# Designing a nanobody against an Alteromonas antitoxin

The target is an MbcA/ParS/Xre family antitoxin from Alteromonas, or possibly one domain of it.

Target sequence: MRENHNIITSDGLAIELREFFENDEQLMNEWINTPLPILEGQKPAELFGNVEGREKLMHVLGLMKNGDTA

Starting nanobody: QVQLQESGGGLVQAGGSLRLSCAASRSFLSILTVNWYRQPPGMQRELVATINLRGRTNYADSVKGRFTISRDRARNTVYLQMNSLKPEDTGVYYCNAEEMPNPGAEIEDYWGQGTQVTVSS

The two are predicted to dock like this:
């Protein structure tokens, strides 16, 4: 059985987002308030309040890192 | 899904300038990468310029120093500023948006209808 149930905290998620956006807080804030199709039209900001939402955001961030080729 | 509409093409003398616009039906912050491609007459479509979600840009060697891709997040529009135009820049220019590159090699992307750029000598 794979042990893959680490708790994603709000602070941990915030660190990852700042790293991805290279500390551009204005761009990051705009992004977290943008409805995303992969989130079925929800904004990232709406998912910070619980573990399941934060896990989904970490997954999305992983996909963005893998797809960012420019 | 995303709808893209290009504009700003036309006929211009060599050495001149044009600015192409690509308006999107959804925020570009929901899109990972926006590209400009061009298709010269009788040739394959080729990548010209790229801007990603973080605002990083890249250019084909043939246009570096002459073309600039930029975005206006408030107007939900990406631009291609084309300076020092040459006859070999003639072609149909397409806006392309890449939404989600899956690790399984599936990329969902969208294309505009294209805008004609003709550079005369």
């Amino acid at each position: 059985m794979r042990e893959n149930h680490n708790i994603i905290t709000s602070d941990g998620l915030a660190i990852e987002l700042r790293e991805f956006f290279e500390n551009d807080e204005q761009l990051m804030n705009e992004w977290i308030n943008t409805p995303l199709p992969i989130l079925e039209g929800q904004k990232p900001a709406e998912l910070f309040g619980n573990v399941e939402g934060r896990e989904k955001l970490m997954h999305v961030l992983g996909l963005m890192k893998n797809g960012d080729t420019a | 899904q995303v709808q893209l509409q290009e504009s700003g093409g036309g006929l211009v003398q060599a050495g001149g300038s044009l600015r192409l616009s690509c308006a999107a039906s959804r925020s570009f912050l929901s899109i990972l990468t926006v590209n400009w491609y061009r298709q010269p007459p009788g040739m394959q479509r080729e990548l010209v310029a790229t801007i990603n979600l973080r605002g990083r840009t890249n250019y084909a060697d043939s246009v570096k120093g002459r073309f600039t891709i930029s975005r206006d997040r408030a107007r939900n529009t990406v631009y291609l500023q084309m300076n020092s135009l040459k006859p070999e820049d003639t072609g149909v220019y397409y806006c392309n948006a890449e939404e989600m590159p899956n690790p399984g090699a599936e990329i969902e992307d969208y294309w505009g209808q294209g805008t004609q750029v003709t550079v005369s000598s």

The site combines helical residues, including the target's Phe20, Phe21, Trp31, Leu63 and Met64, with loop residues such as Glu22, Ile38 and Asp68. Numbering runs sequentially along each chain, without an antibody scheme. Every structure and outcome here is a model's prediction, untested in the lab.

Each candidate edits the parent, the best nanobody so far, and is compared with it.

## CDR2 and the surrounding positions

What happens with phenylalanine in place of Leu53 in CDR2 and valine in place of Glu99 in CDR3?

Result: Predicted affinity decreases. Leu53 rests against the target's Phe21 and Trp31, and the ring additionally reaches Phe20, Leu27 and Met64. However, the nanobody's Arg54 loses its contacts with the target's Phe21 and Glu22, so the added bulk may displace a neighbor. Position 99 has little contact either way, but could share the blame.

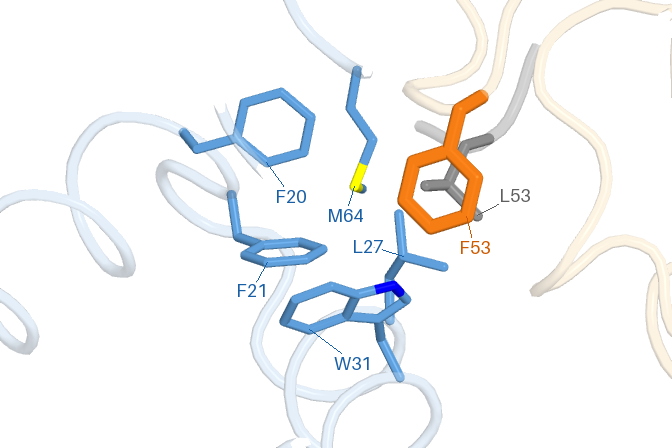
Phenylalanine in place of Leu53 near the target's Phe20, Phe21 and Trp31, with the old side chain gray, the new one orange and target residues blue. Each close-up shows one of several predicted models, with close polar atoms joined by dashes; the discussion ignores those that don't recur across predictions.

How about serine in place of Arg56 in CDR2, with valine in place of Ile107 in CDR3?

Result: Predicted binding is weaker. Arg56 forms a salt bridge with the target's Glu22, which short, neutral serine cannot replace. That is the likelier cause, since neither residue at 107 holds a steady contact.

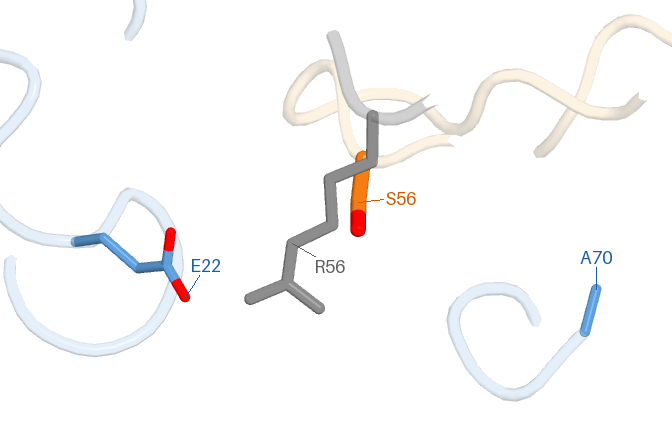
Serine in place of Arg56, with the target's Glu22 and Ala70.

What do isoleucine in place of Leu32 in CDR1 and glycine in place of Thr50 in CDR2 do?

Result: Predicted affinity is lower. Leu32 lies against the target's Met64, whereas isoleucine, branching nearer the backbone, meets Gly67 instead. Position 50 only grazes the target's Ala70 in both designs. Lost hydrophobic contact or a looser backbone at the glycine could be responsible.

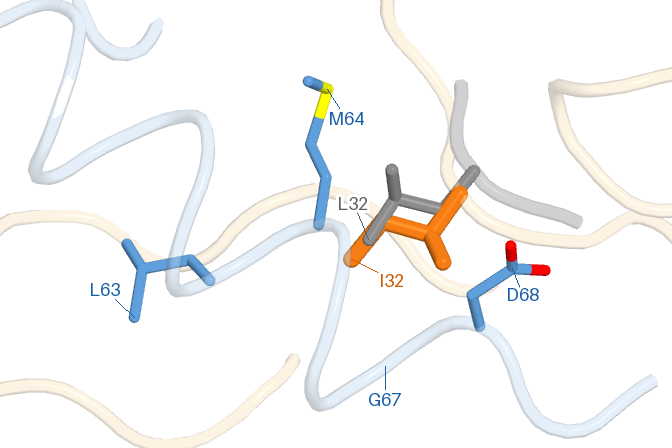
Isoleucine in place of Leu32, with the target's Leu63, Met64, Gly67 and Asp68.

## Along the CDR1 and CDR2 loops

Does alanine in place of Ser30 in CDR1 matter?

Result: Predicted affinity is about the same, and the parent stays. Both small residues skim the target's loop from Thr34 to Pro37, suggesting that the serine hydroxyl contributes little.

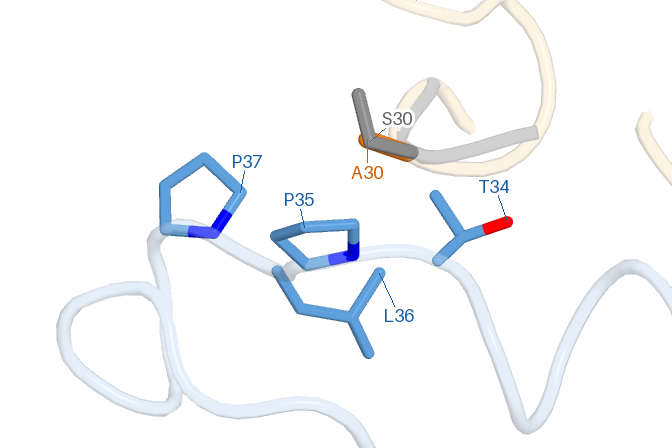
Alanine in place of Ser30, beside the target's Thr34 to Pro37.

What about histidine in place of Leu53, together with tryptophan in place of Met100 in CDR3?

Result: Predicted binding is far weaker, and the model cannot place the nanobody reliably. In the parent, Leu53 meets the target's Phe21 and Trp31, while Met100 meets Ile38. Polar histidine may suit that aromatic patch poorly, or tryptophan may be too large.

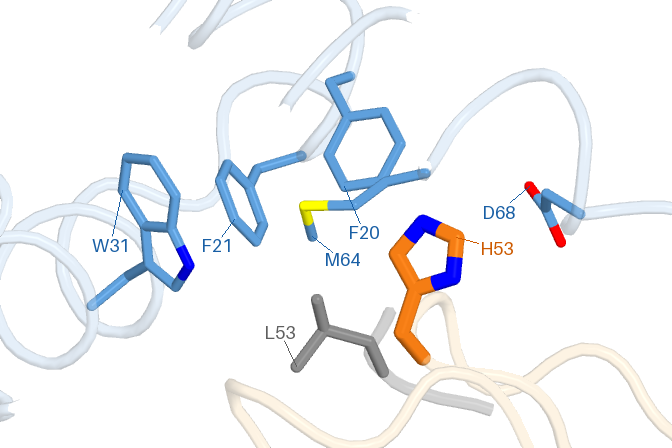
Histidine in place of Leu53, with the target's Phe20, Phe21, Trp31 and Met64.

How does tyrosine in place of Leu53 fare on its own?

Result: Predicted affinity drops sharply, and the binding geometry is uncertain. This edit isolates the position. All three rings tried here appear in losing candidates, which suggests that the target's Phe21 and Trp31 favor a compact aliphatic partner.

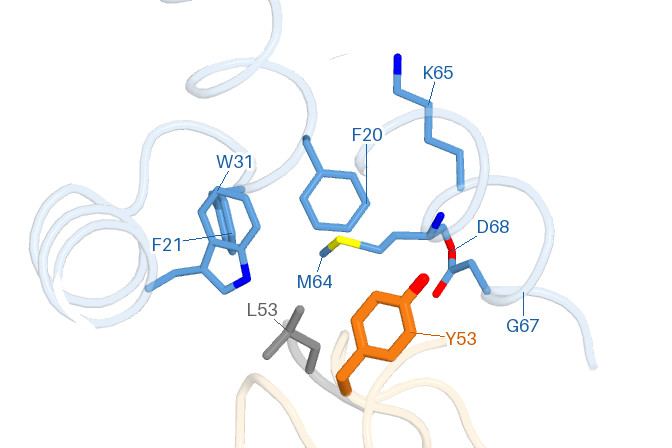
Tyrosine in place of Leu53, with the target's Phe20, Phe21, Trp31 and Met64.

## CDR3 and the edges of the site

What follows from threonine in place of Glu106 in CDR3?

Result: Predicted affinity holds steady, so the edit is not kept. Neither side chain touches the target consistently, and the charge here seems dispensable.

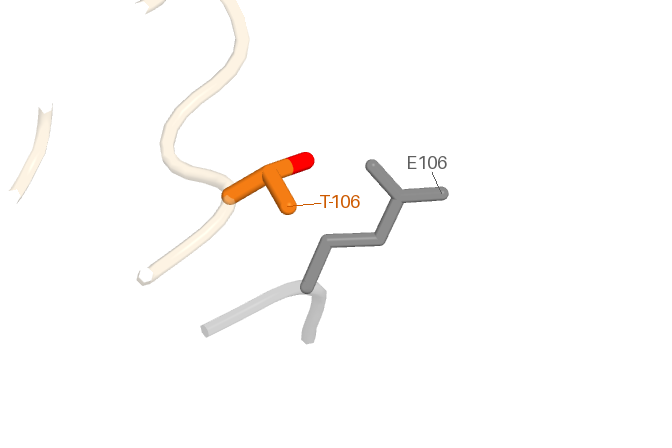
Threonine in place of Glu106, with no target residue close enough to draw.

What happens to CDR3 with leucine in place of Pro103 and glycine in place of Ala105?

Result: Predicted affinity increases, and this candidate becomes the parent. Pro103 sits on the target's Leu63; leucine reaches Ile38 instead, and Gly105 brushes Leu63. The nanobody's Leu32, Pro101 and Ile107 gain contacts with the target's Asp68, Leu63 and Gly67, respectively, though Arg54 loses its salt bridge to Glu22. Both edits allow more backbone freedom, so together they may let the loop settle better.

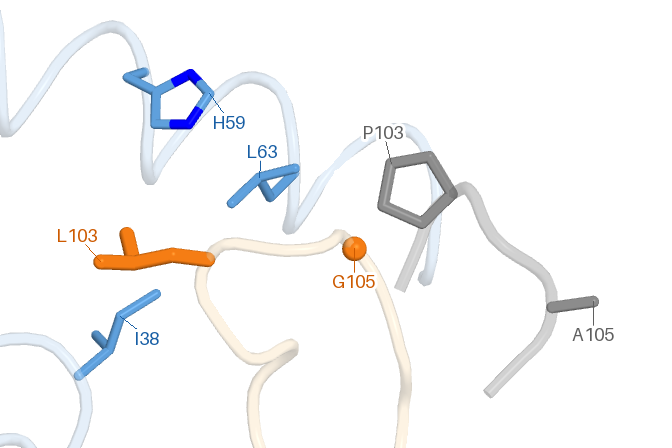
Leucine in place of Pro103 and glycine in place of Ala105 near the target's Ile38, His59 and Leu63, with the old binder laid onto the new pose.

Does aspartate in place of Asn102 in CDR3 make a difference?

Result: Predicted binding is essentially unchanged, and the parent stands. These similarly shaped residues make only glancing contact with the target's Ile38 and Leu63, probably too little for the added charge to matter.

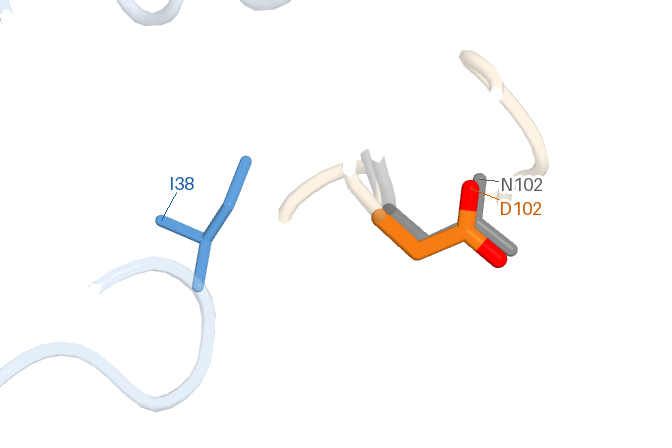
Aspartate in place of Asn102, with the target's Ile38.

What about arginine in place of Ser30 in CDR1 and serine in place of Asn58 in CDR2?

Result: Predicted affinity is much lower, with no trustworthy model of the complex. In the parent, Ser30 lies close to the target's Thr34 to Pro37, and Asn58 grazes Ala70. Long, charged arginine may not fit where serine and alanine do, though either edit could contribute.

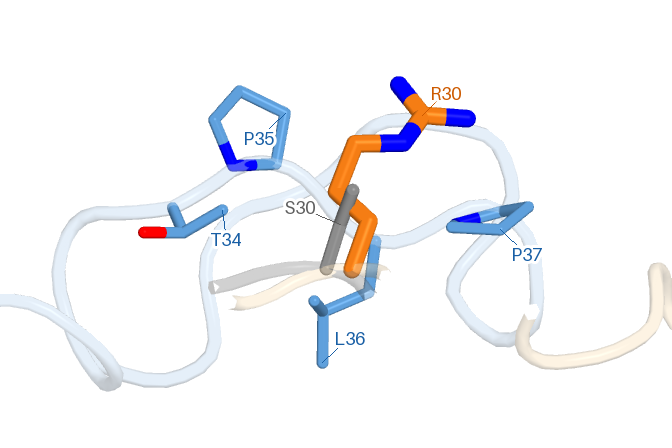
Arginine in place of Ser30, beside the target's Thr34 to Pro37.

How does CDR3 respond to glycine in place of Pro101?

Result: There is no clear change in predicted affinity, and proline stays. Its contacts with the target's Leu63 and Met64 disappear, as do some made by the nanobody's Leu32 and Ile107. Meanwhile, Met100 gains the target's Ile38 and Leu63, and the Leu103 backbone hydrogen-bonds to the target's His59. Gains and losses apparently cancel.

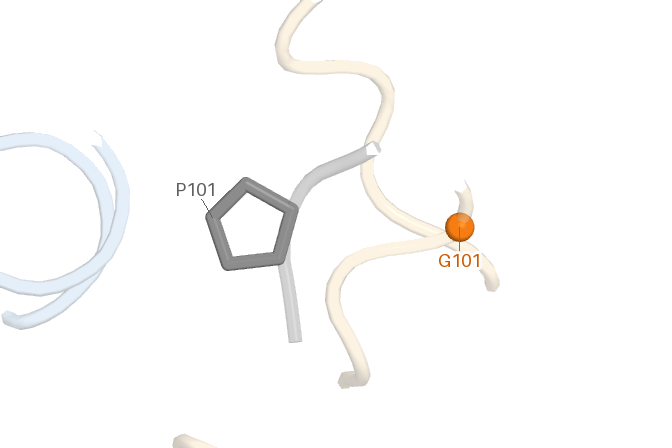
Glycine in place of Pro101, with the old binder laid onto the new pose and no target residue close enough to draw.

What does serine in place of Asn58 do alongside asparagine in place of Leu103?

Result: Predicted affinity stays level, and neither edit is kept. Both positions lose contact, with the target's Ala70 and Ile38 respectively, so leucine at 103 seems inessential in this parent. Serine's tolerance here also points to Arg30 as the earlier problem.

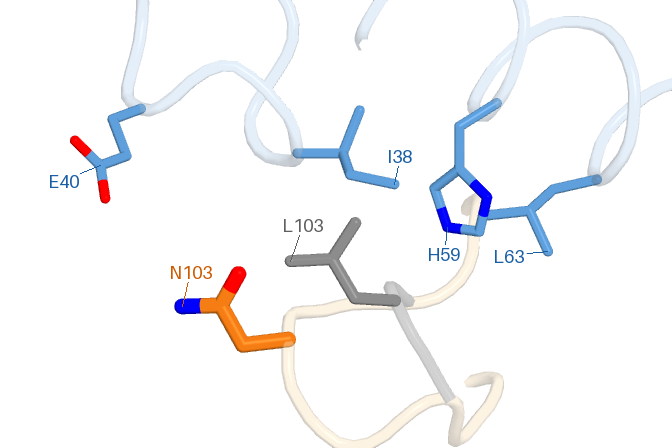
Asparagine in place of Leu103, with the target's Ile38, Glu40, His59 and Leu63.

## Where CDR2 and CDR3 meet the target

What happens with tyrosine in place of Arg54 in CDR2?

Result: Predicted affinity falls steeply, and the model finds no dependable docking position. Arg54 lies against the target's Phe20 and Phe21 while forming a salt bridge with Asp68. Tyrosine offers nonpolar surface but no positive charge, so it probably cannot do both jobs.

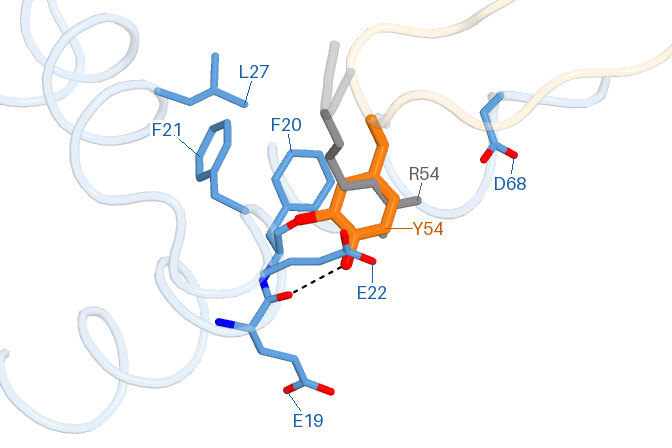
Tyrosine in place of Arg54, with the target's Phe20, Phe21, Glu22 and Asp68.

And tyrosine in place of Met100 in CDR3?

Result: Predicted binding is stronger, making this the new parent. In the outgoing parent, Met100 touches the target's Met64. Tyrosine instead lies against Ile38, Leu63 and Gly67 and hydrogen-bonds to the backbone of the last two. The nanobody's Leu103 also gains the target's Lys56 and His59, while Leu32, Pro101 and Ile107 each lose a contact. A nonpolar ring with a polar tip appears well matched to this mixed surface.

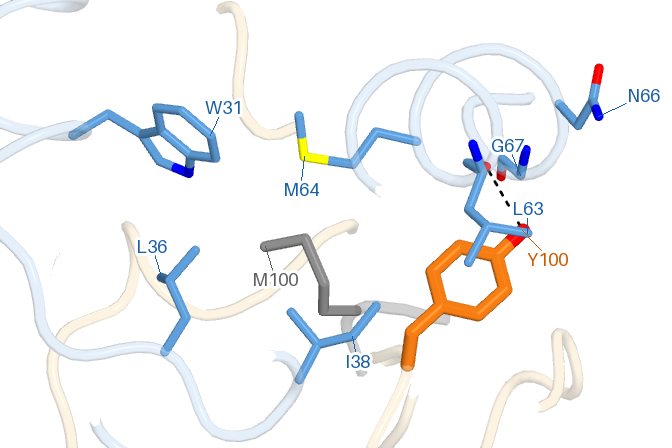
Tyrosine in place of Met100, with the target's Ile38, Leu63, Met64 and Gly67.

What comes of isoleucine in place of Phe28 in CDR1 and histidine in place of Arg56 in CDR2?

Result: Predicted affinity is higher, and both edits carry forward. Histidine replaces the salt bridge to the target's Glu22 with a hydrogen bond, preserving a link that serine loses. Position 28 has no steady contact, but the adjacent Leu29 trades the target's Thr34 for Leu27. The Leu103 backbone gains a hydrogen bond to the target's His59, and Arg54 leaves the target's Phe21. Neither edit can be credited alone.

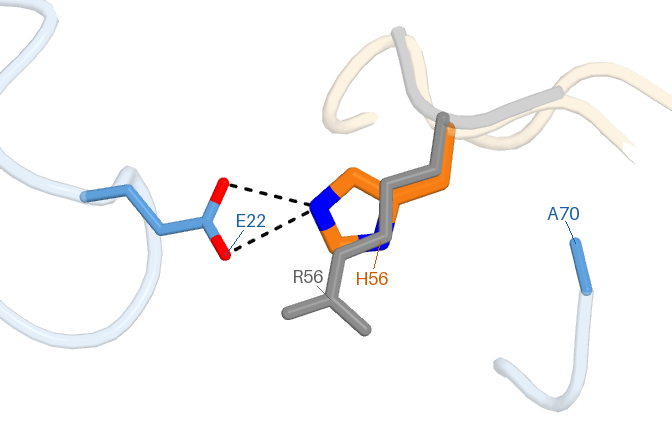
Histidine in place of Arg56, with the target's Glu22 and Ala70.

What about tyrosine in place of His56 and tyrosine in place of Leu103?

Result: Predicted affinity decreases greatly, and the nanobody's placement is doubtful. The parent's His56 hydrogen-bonds to the target's Glu22, while Leu103 nestles against Ile38, Lys56 and His59. Larger side chains could upset either arrangement.

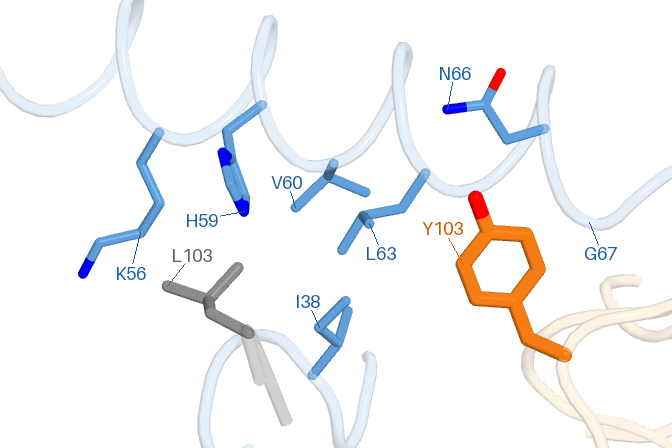
Tyrosine in place of Leu103 near the target's Ile38, Lys56 and His59, with the variant laid onto the earlier design's pose.

## The whole interface

The best design carries Ile28, His56, Tyr100, Leu103 and Gly105. Its predicted affinity is far higher than the starting nanobody's, and its interface is modelled with confidence.

Final sequence: QVQLQESGGGLVQAGGSLRLSCAASRSILSILTVNWYRQPPGMQRELVATINLRGHTNYADSVKGRFTISRDRARNTVYLQMNSLKPEDTGVYYCNAEEYPNLGGEIEDYWGQGTQVTVSS

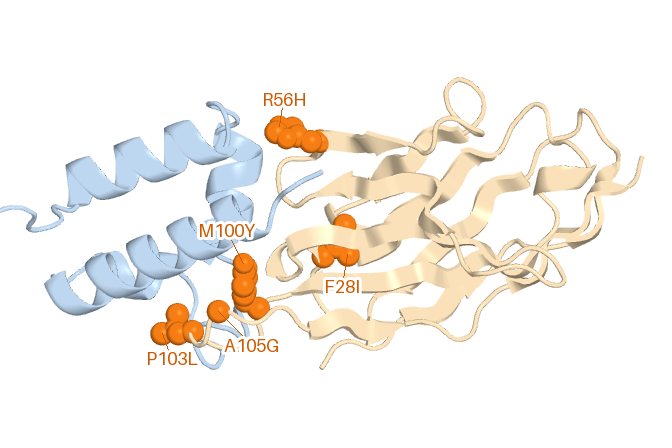
The final complex, with the target pale blue, the binder pale orange and side chains that differ from the start as orange spheres.

The predictions favor leucines at nanobody positions 29, 32 and 53, covering the target's Leu27, Trp31, Met64 and Phe21. In CDR3, they favor Tyr100, combining nonpolar contact with hydrogen bonds to the target's backbone, in a loop carrying Leu103 and Gly105.

For the target's acidic residues, they favor Arg54 against Asp68 and a side chain at 56 that can bond to Glu22, such as histidine or arginine. The nanobody's Asn52 and framework Arg73 also bond to the target's Asp68 and Glu30, respectively, though neither is varied here.

The predictions argue against rings at 53 and tyrosine at 54 and, less certainly, against a large residue at 30 or tyrosines at 56 and 103 together.